Designing a nanobody against a bacterial muconolactone isomerase domain-containing protein

Target sequence: MIFLVVSSPALHRPSEVIEQRKKFWPWAQKQKDSGLAKEFYARTGRGGVGIFDVDSNETLHRLLNEWSEIMPATFEIFPLLDTAQITAFLGSND

Starting nanobody: DVQLQESGGGLVQAGGSLRLSCAASGSTSSIYERGWWRQAPGKEREFVARISKRGTTYLADSVKGRFTISIDSAENTLALQMNRLKPEDTAVYYCFADKYREYWGQGTQVTVSS

The predicted pose of the binder on its target:
Amino acid sequence: MIFLVVSSPALHRPSEVIEQRKKFWPWAQKQKDSGLAKEFYARTGRGGVGIFDVDSNETLHRLLNEWSEIMPATFEIFPLLDTAQITAFLGSND
Amino acid sequence: DVQLQESGGGLVQAGGSLRLSCAASGSTSSIYERGWWRQAPGKEREFVARISKRGTTYLADSVKGRFTISIDSAENTLALQMNRLKPEDTAVYYCFADKYREYWGQGTQVTVSS
């Protein structure tokens, strides 16, 4: 299951959270290496974006809790279909 | 509250096979992901494979087609079948399980001689 996750971190001066920001990217790379995430981006200004590929809400919940332990945030979560999935859905019009 | 024990490591010639096992004990019903990472001397720990509670598998590109990950739910045992082993597969293999946090085994040595 594919999810777009948009993070909105707690309000801090950027200089106050530099170490937390540095800790995030190794954590993000670990999730990409294991295939639990497809990609991460920094949002221009503040925050992050992750494309997750997980098989349960519980796995996503743990990952977002880990994210928030590194950098406290709220999240917007959008379930997605990839091209193969939406193409199959459209082709099943029987 | 989860304990992991690896077994099945050893010395094997290139082209050979090994089967690693990881027995899980304790409170295991809430484990949503299990898998294997490996660490060669002087290198960072590298992802090998994972399997979800629903049976979805993901393997690193370097091991696809050679390694298979599975769970024996009756024995609560994670397995890694490693075929067509290469010297580059030489590493300590660590079992992991995801619950509220990551749990790790102590590691088992796999040595592949040329």
């Amino acid at each position: 299951m594919i999810f777009l996750v948009v993070s909105s971190p707690a309000l801090h001066r950027p200089s106050e959270v530099i170490e937390q920001r540095k800790k995030f990217w190794p954590w993000a790379q670990k999730q990409k290496d294991s295939g639990l995430a497809k990609e991460f981006y920094a949002r221009t200004g503040r925050g992050g974006v992750g494309i997750f590929d997980v098989d349960s809400n519980e796995t996503l919940h743990r990952l977002l809790n880990e994210w928030s332990e590194i950098m406290p945030a709220t999240f917007e979560i959008f379930p997605l279909l990839d091209t193969a999935q939406i193409t199959a859905f459209l082709g099943s019009n029987d | 509250d989860v304990q992991l024990q690896e077994s099945g490591g050893g010395l094997v010639q290139a082209g050979g096979s090994l089967r690693l096992s990881c027995a899980a004990s304790g409170s295991t019903s809430s484990i949503y992901e299990r898998g294997w990472w490996r660490q060669a001397p002087g290198k960072e720990r590298e992802f090998v494979a994972r399997i979800s509670k629903r049976g979805t598998t993901y393997l690193a590109d370097s091991v696809k087609g050679r390694f298979t990950i599975s769970i024996d739910s009756a024995e609560n045992t994670l397995a890694l079948q490693m075929n067509r082993l290469k010297p580059e597969d030489t590493a300590v293999y660590y079992c992991f399980a995801d619950k509220y946090r990551e749990y790790w085994g102590q590691g088992t040595q796999v040595t592949v001689s040329s």

The site spans the target's helical residues K30, K32, D33, S34, E58, T59, R62 and E66, its loop residues G35, L36, D55 and S56, and D53 on a strand. Residues belong to the nanobody unless marked as the target's, and numbering runs sequentially along each chain, not by an antibody scheme. All structures and binding effects here are computed, not measured in a laboratory. Each round alters the baseline, the best design so far.

Round 1. Q: What do Y32L, R54F and Y58R do together? In CDR1, Y32 rests against target E58. In CDR2, R54 hydrogen-bonds to the backbone of target D55, and Y58 lies against target S34 and G35.

A: The variant is a far poorer predicted binder, with no reliable placement on the target. Losing two aromatic surfaces and a hydrogen bond donor may be too much, though no single change can be blamed.

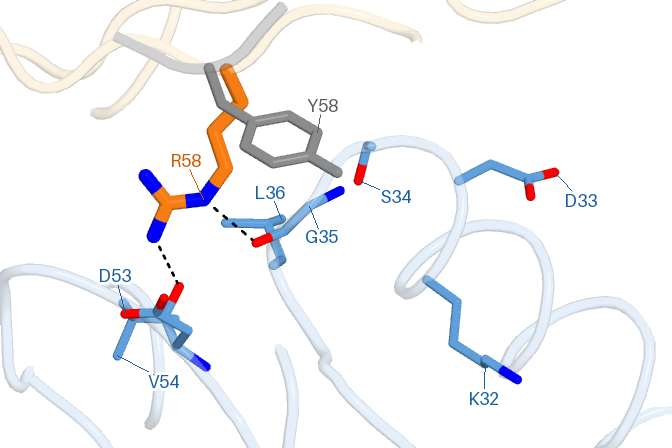
Y58R near target D33, S34 and G35, with the old side chain gray, the new one orange and target residues blue. Each close-up shows one of several predicted models, with close polar atoms joined by dashes; some don't hold up in repeat predictions, and the text doesn't count them.

Round 2. Q: How do Y32F, D98N and E102R fare? Y32 contacts target E58, while in CDR3, D98 and E102 form salt bridges with target R62 and K30, respectively.

A: They make a much poorer predicted binder, and its position is uncertain. Both acids are gone and an arginine could repel target K30, but their effects cannot be separated from the loss of the tyrosine hydroxyl.

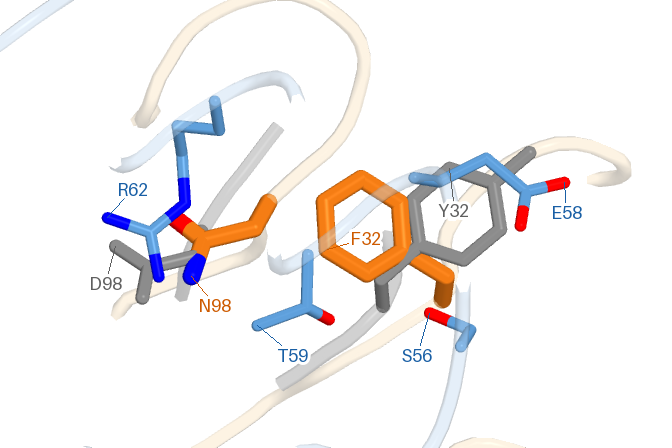
Y32F and D98N near target S56, E58, T59 and R62.

Round 3. Q: What comes of R101K, at a CDR3 arginine that only grazes target R62?

A: Predicted binding is about the same, so the baseline stands. Lysine keeps the positive charge and the faint contact, suggesting that arginine's particular shape matters little here.

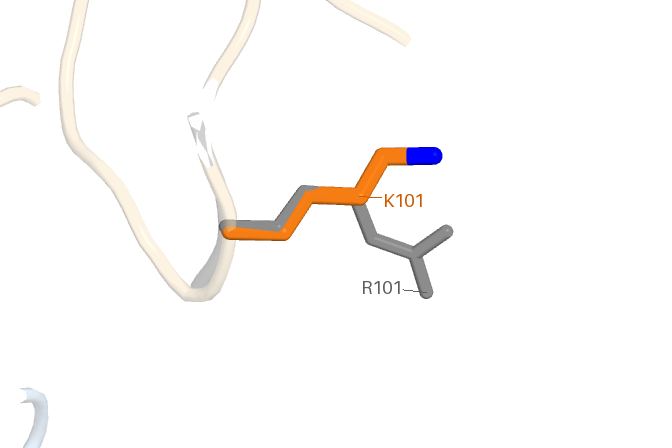
R101K, with no target residue near enough to draw.

Round 4. Q: What about S52I, R54G and E102M? S52 and R54 in CDR2 both hydrogen-bond to target D55, and E102 pairs with target K30.

A: This is a far poorer predicted binder, and no dependable complex emerges. None of the new side chains can make those polar interactions, so two separate parts of the interface may suffer at once.

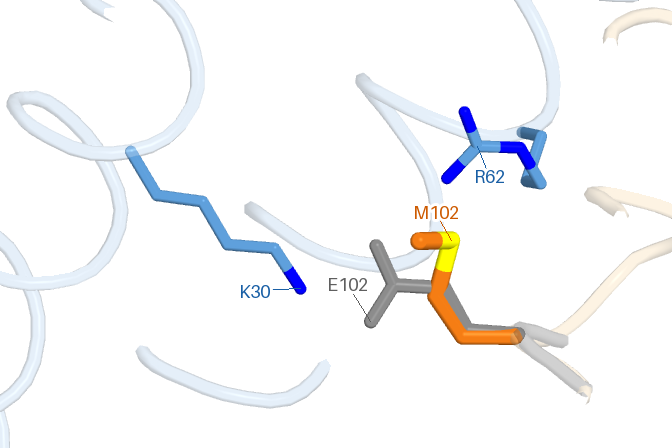
E102M near target K30 and R62, with the variant laid onto the earlier design's pose.

Round 5. Q: What happens with R101D, which reverses the charge of the residue brushing target R62?

A: The result is a poorer predicted binder. D101 has no stable target contact, S52 stops packing against target D55, and E33 now sits near that same acid, an unfavorable pairing. Since lysine is tolerated, a positive charge at 101 may help indirectly, by positioning the loops.

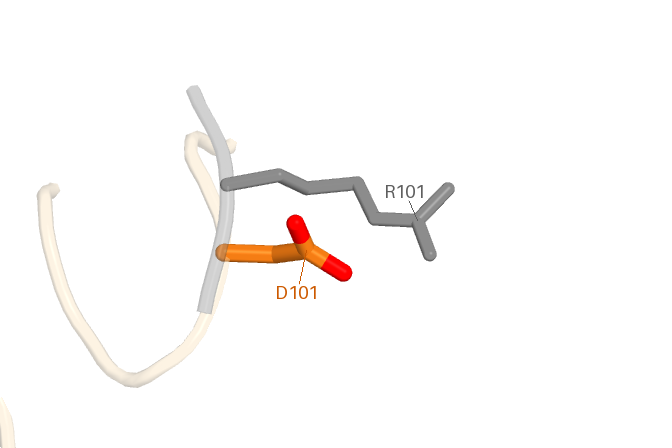
R101D, with no target residue within drawing range.

Round 6. Q: What is the effect of S52N alone, where the serine touches and hydrogen-bonds to target D55?

A: It gives a much poorer predicted binder whose placement is unresolved. Asparagine can also donate hydrogen bonds, so its greater length and different geometry are the likelier problem.

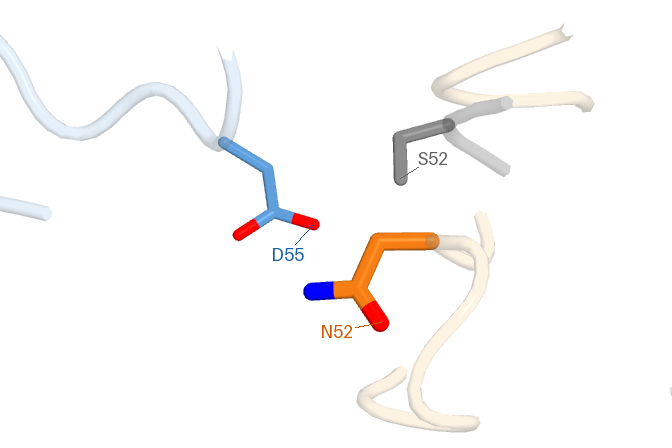
S52N beside target D55.

Round 7. Q: And S52I alone, at the same serine facing target D55?

A: It too is a far poorer predicted binder, without a trustworthy pose. Isoleucine is bulkier and has no hydroxyl to offer the acid. The position seems to need a small donor, and this change alone could account for round 4.

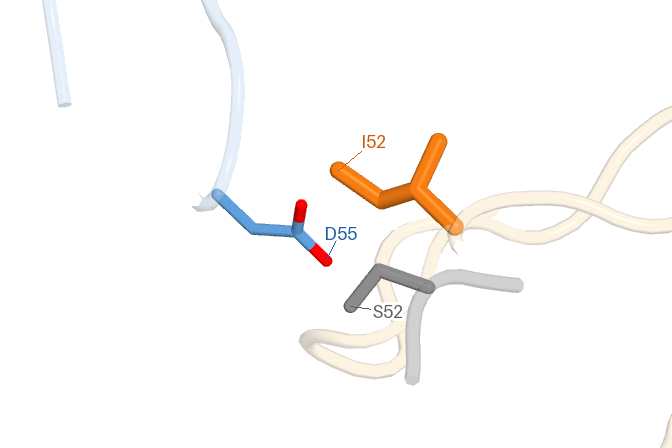
S52I beside target D55.

Round 8. Q: What follows from E33R, D98T and E102Q? E33 in CDR1 lightly touches target L36 and T59, while D98 and E102 pair with target R62 and K30.

A: A far poorer predicted binder follows, with no clear docking position. Removing three acids and adding an arginine may suit this partly basic patch badly, though the individual contributions are unknown.

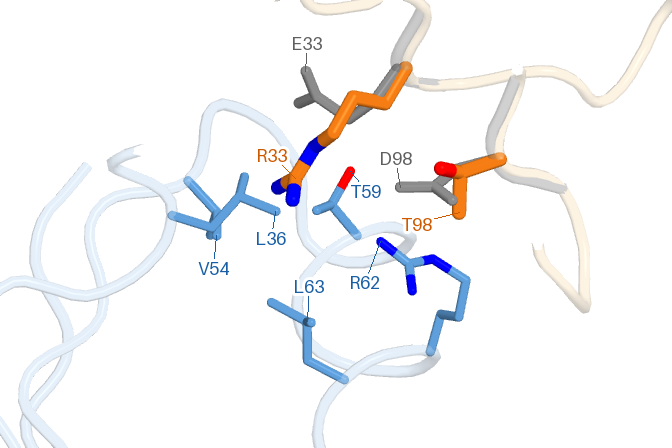
E33R and D98T near target L36, T59 and R62, with the variant superposed on the earlier design's pose.

Round 9. Q: How does D98G fare, given that D98 packs against target R62 and forms a salt bridge with it?

A: The variant is a better predicted binder, and D98G enters the baseline. G98 hardly reaches target R62, so the contacts do not explain the gain. Glycine may let CDR3 settle more comfortably, which would be worth more than the salt bridge.

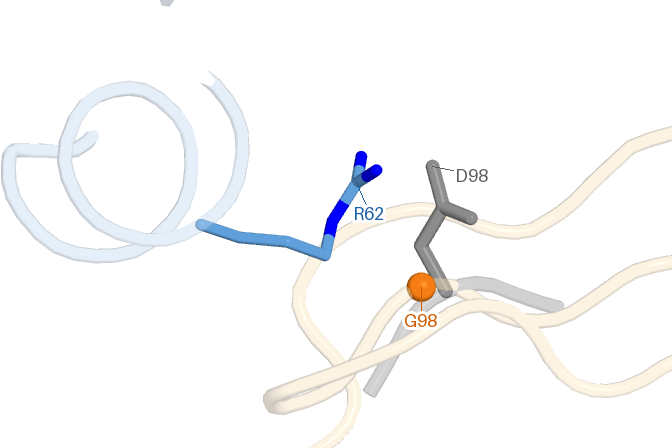
D98G beside target R62.

Round 10. Q: What do R54G, T56L and G98L do? R54 now simply rests against target D55, T56 in CDR2 hydrogen-bonds to it, and G98 skims target R62.

A: Together they yield a much poorer predicted binder that cannot be placed with confidence. Leucine cannot replace the threonine's hydrogen bond and may crowd position 98, but neither effect is isolated.

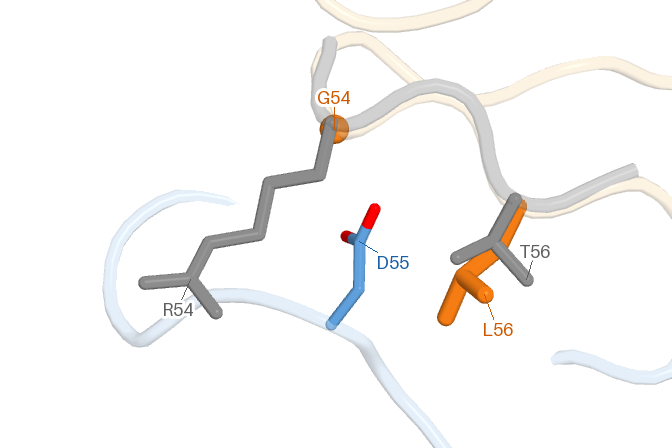
R54G and T56L beside target D55.

Round 11. Q: What about F96W, at a CDR3 phenylalanine with no lasting target contact?

A: This makes a better predicted binder and is carried forward. W96 just reaches target R62, and E33 gains a hydrogen bond to target T59. The larger ring may help by nudging its neighbors into place.

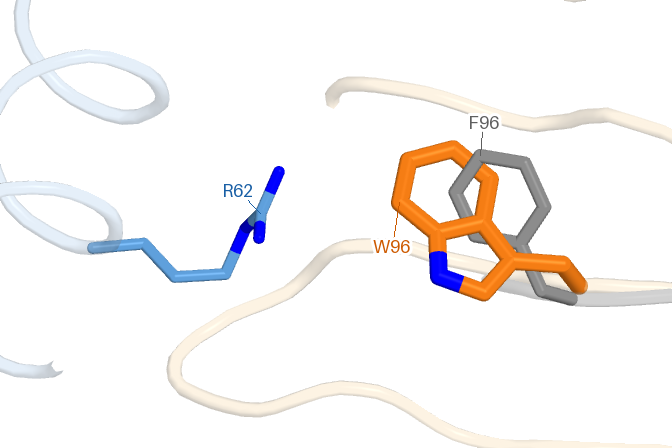
F96W beside target R62.

Round 12. Q: What does R54G do alone? In this baseline, R54 lies against target D55 and hydrogen-bonds to its backbone.

A: Predicted binding is essentially unchanged, and the change is not kept. G54 makes no steady contact, S52 trades its hydrogen bond to target D55 for packing, and E33 no longer sits close to that acid. The arginine appears dispensable, which points toward the other changes in rounds 4 and 10.

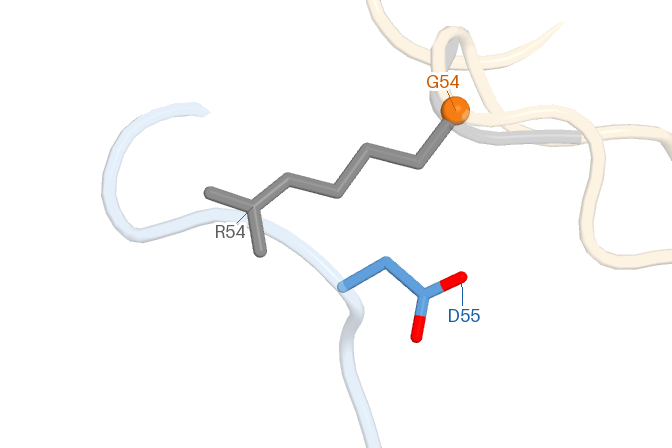
R54G beside target D55.

Round 13. Q: How do S52D, W96F and E102Q fare? S52 hydrogen-bonds to target D55, W96 grazes target R62, and E102 pairs with target K30 while lying near the like charge of target E66.

A: The design is a far poorer predicted binder, with no credible pose. D52 would set acid against acid, Q102 cannot form a salt bridge, and F96 undoes round 11. All three may contribute.

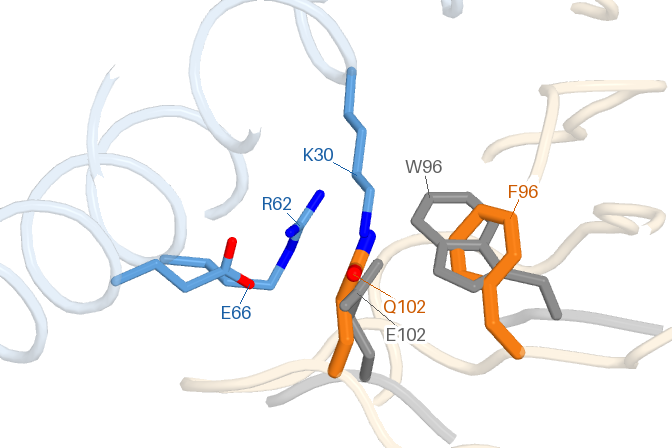
E102Q and W96F near target K30, R62 and E66.

Round 14. Q: What comes of S52N, Y58W and Y100F? S52 bonds to target D55, Y58 covers target S34 and G35, and Y100 in CDR3 brushes target R62.

A: They produce a much poorer predicted binder. N52 still hydrogen-bonds to target D55, R54 swaps its backbone bond for a salt bridge there, and F100 meets target E58 and H61. However, W58 keeps only faint contact, and E33 loses target T59. The new contacts probably reflect a shifted, less favorable fit, consistent with the cost of S52N in round 6.

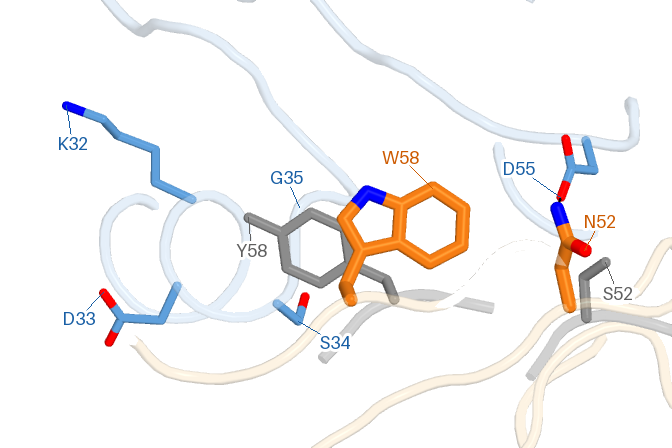
Y58W and S52N near target S34, G35 and D55.

Round 15. Q: What happens with S30N, Y100E and R101K? S30 in CDR1 has no steady target contact, and Y100 and R101 only skim target R62.

A: The combination is a better predicted binder, and all three join the baseline. Their own contacts stay much the same. Around target D55, S52 regains packing, E33 is no longer close, and R54 loses its backbone bond. Reduced repulsion may help, as may attraction between E100 and target R62, though no salt bridge appears. R101K alone made no difference earlier, but credit cannot be assigned.

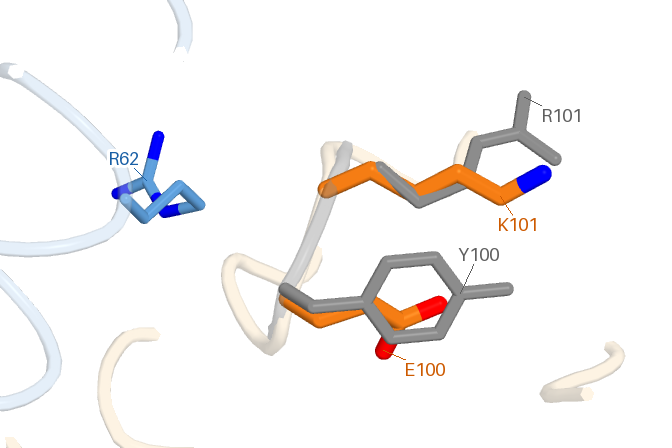
Y100E and R101K near target R62.

Round 16. Q: What do Y32R, Y58H and E102Y do? Y32 contacts target E58, Y58 lies on target S34 and G35, and E102 pairs with target K30 near target E66.

A: The outcome is a far poorer predicted binder, and the baseline stays. R32 forms a salt bridge with target E58, H58 adds a hydrogen bond to the backbone of target D33, and Y102 packs against target R62 and E66. Losing the salt bridge to target K30 may outweigh these additions, although that is not tested alone.

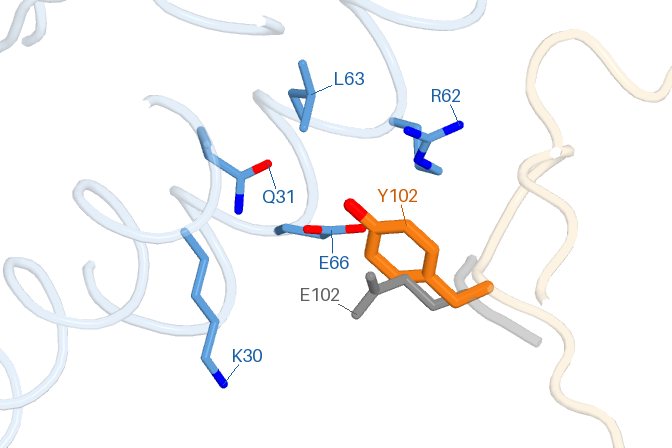
E102Y near target K30, R62 and E66.

The best design comes from round 15 and carries S30N, F96W, D98G, Y100E and R101K. It is a far better predicted binder than the start, with a confidently modelled interface.

Final nanobody: DVQLQESGGGLVQAGGSLRLSCAASGSTSNIYERGWWRQAPGKEREFVARISKRGTTYLADSVKGRFTISIDSAENTLALQMNRLKPEDTAVYYCWAGKEKEYWGQGTQVTVSS

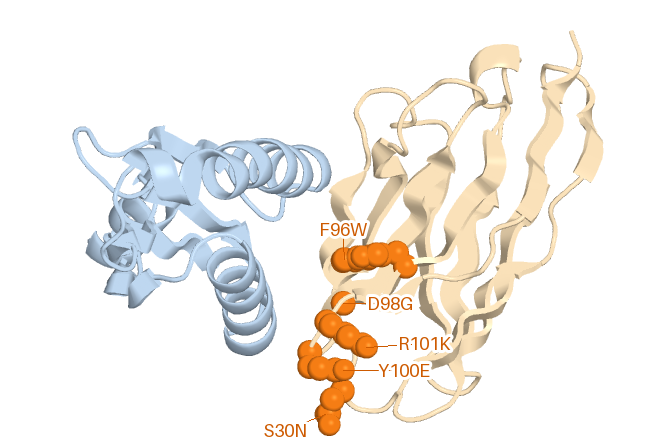
The final complex, with the target pale blue, the nanobody pale orange and side chains that differ from the start as orange spheres.

What does this target want from a binder? The predictions favor small hydroxyl side chains, S52 and T56, facing target D55, with the clearest evidence for S52. They favor keeping the acids E102, opposite target K30, and E33, at target T59, along with Y32 against target E58 and Y58 over target S34 and G35. These four, like T56, are only changed in groups, so their individual worth is uncertain. The rest of the interface includes framework W37 on target K30, framework F47 on target D33 and S34, and R50 bonding to the backbone of target S34 and G35, none of which is varied. R54 also touches the target but appears optional.

At the edge of the interface, the predictions favor tryptophan at 96, glycine at 98 and a positive residue at 101. They argue against larger side chains at 52, an acid at 101, and replacing several established contacts at once. An extra salt bridge is no guarantee of better predicted binding here, where the gains come from residues that end up scarcely touching the target.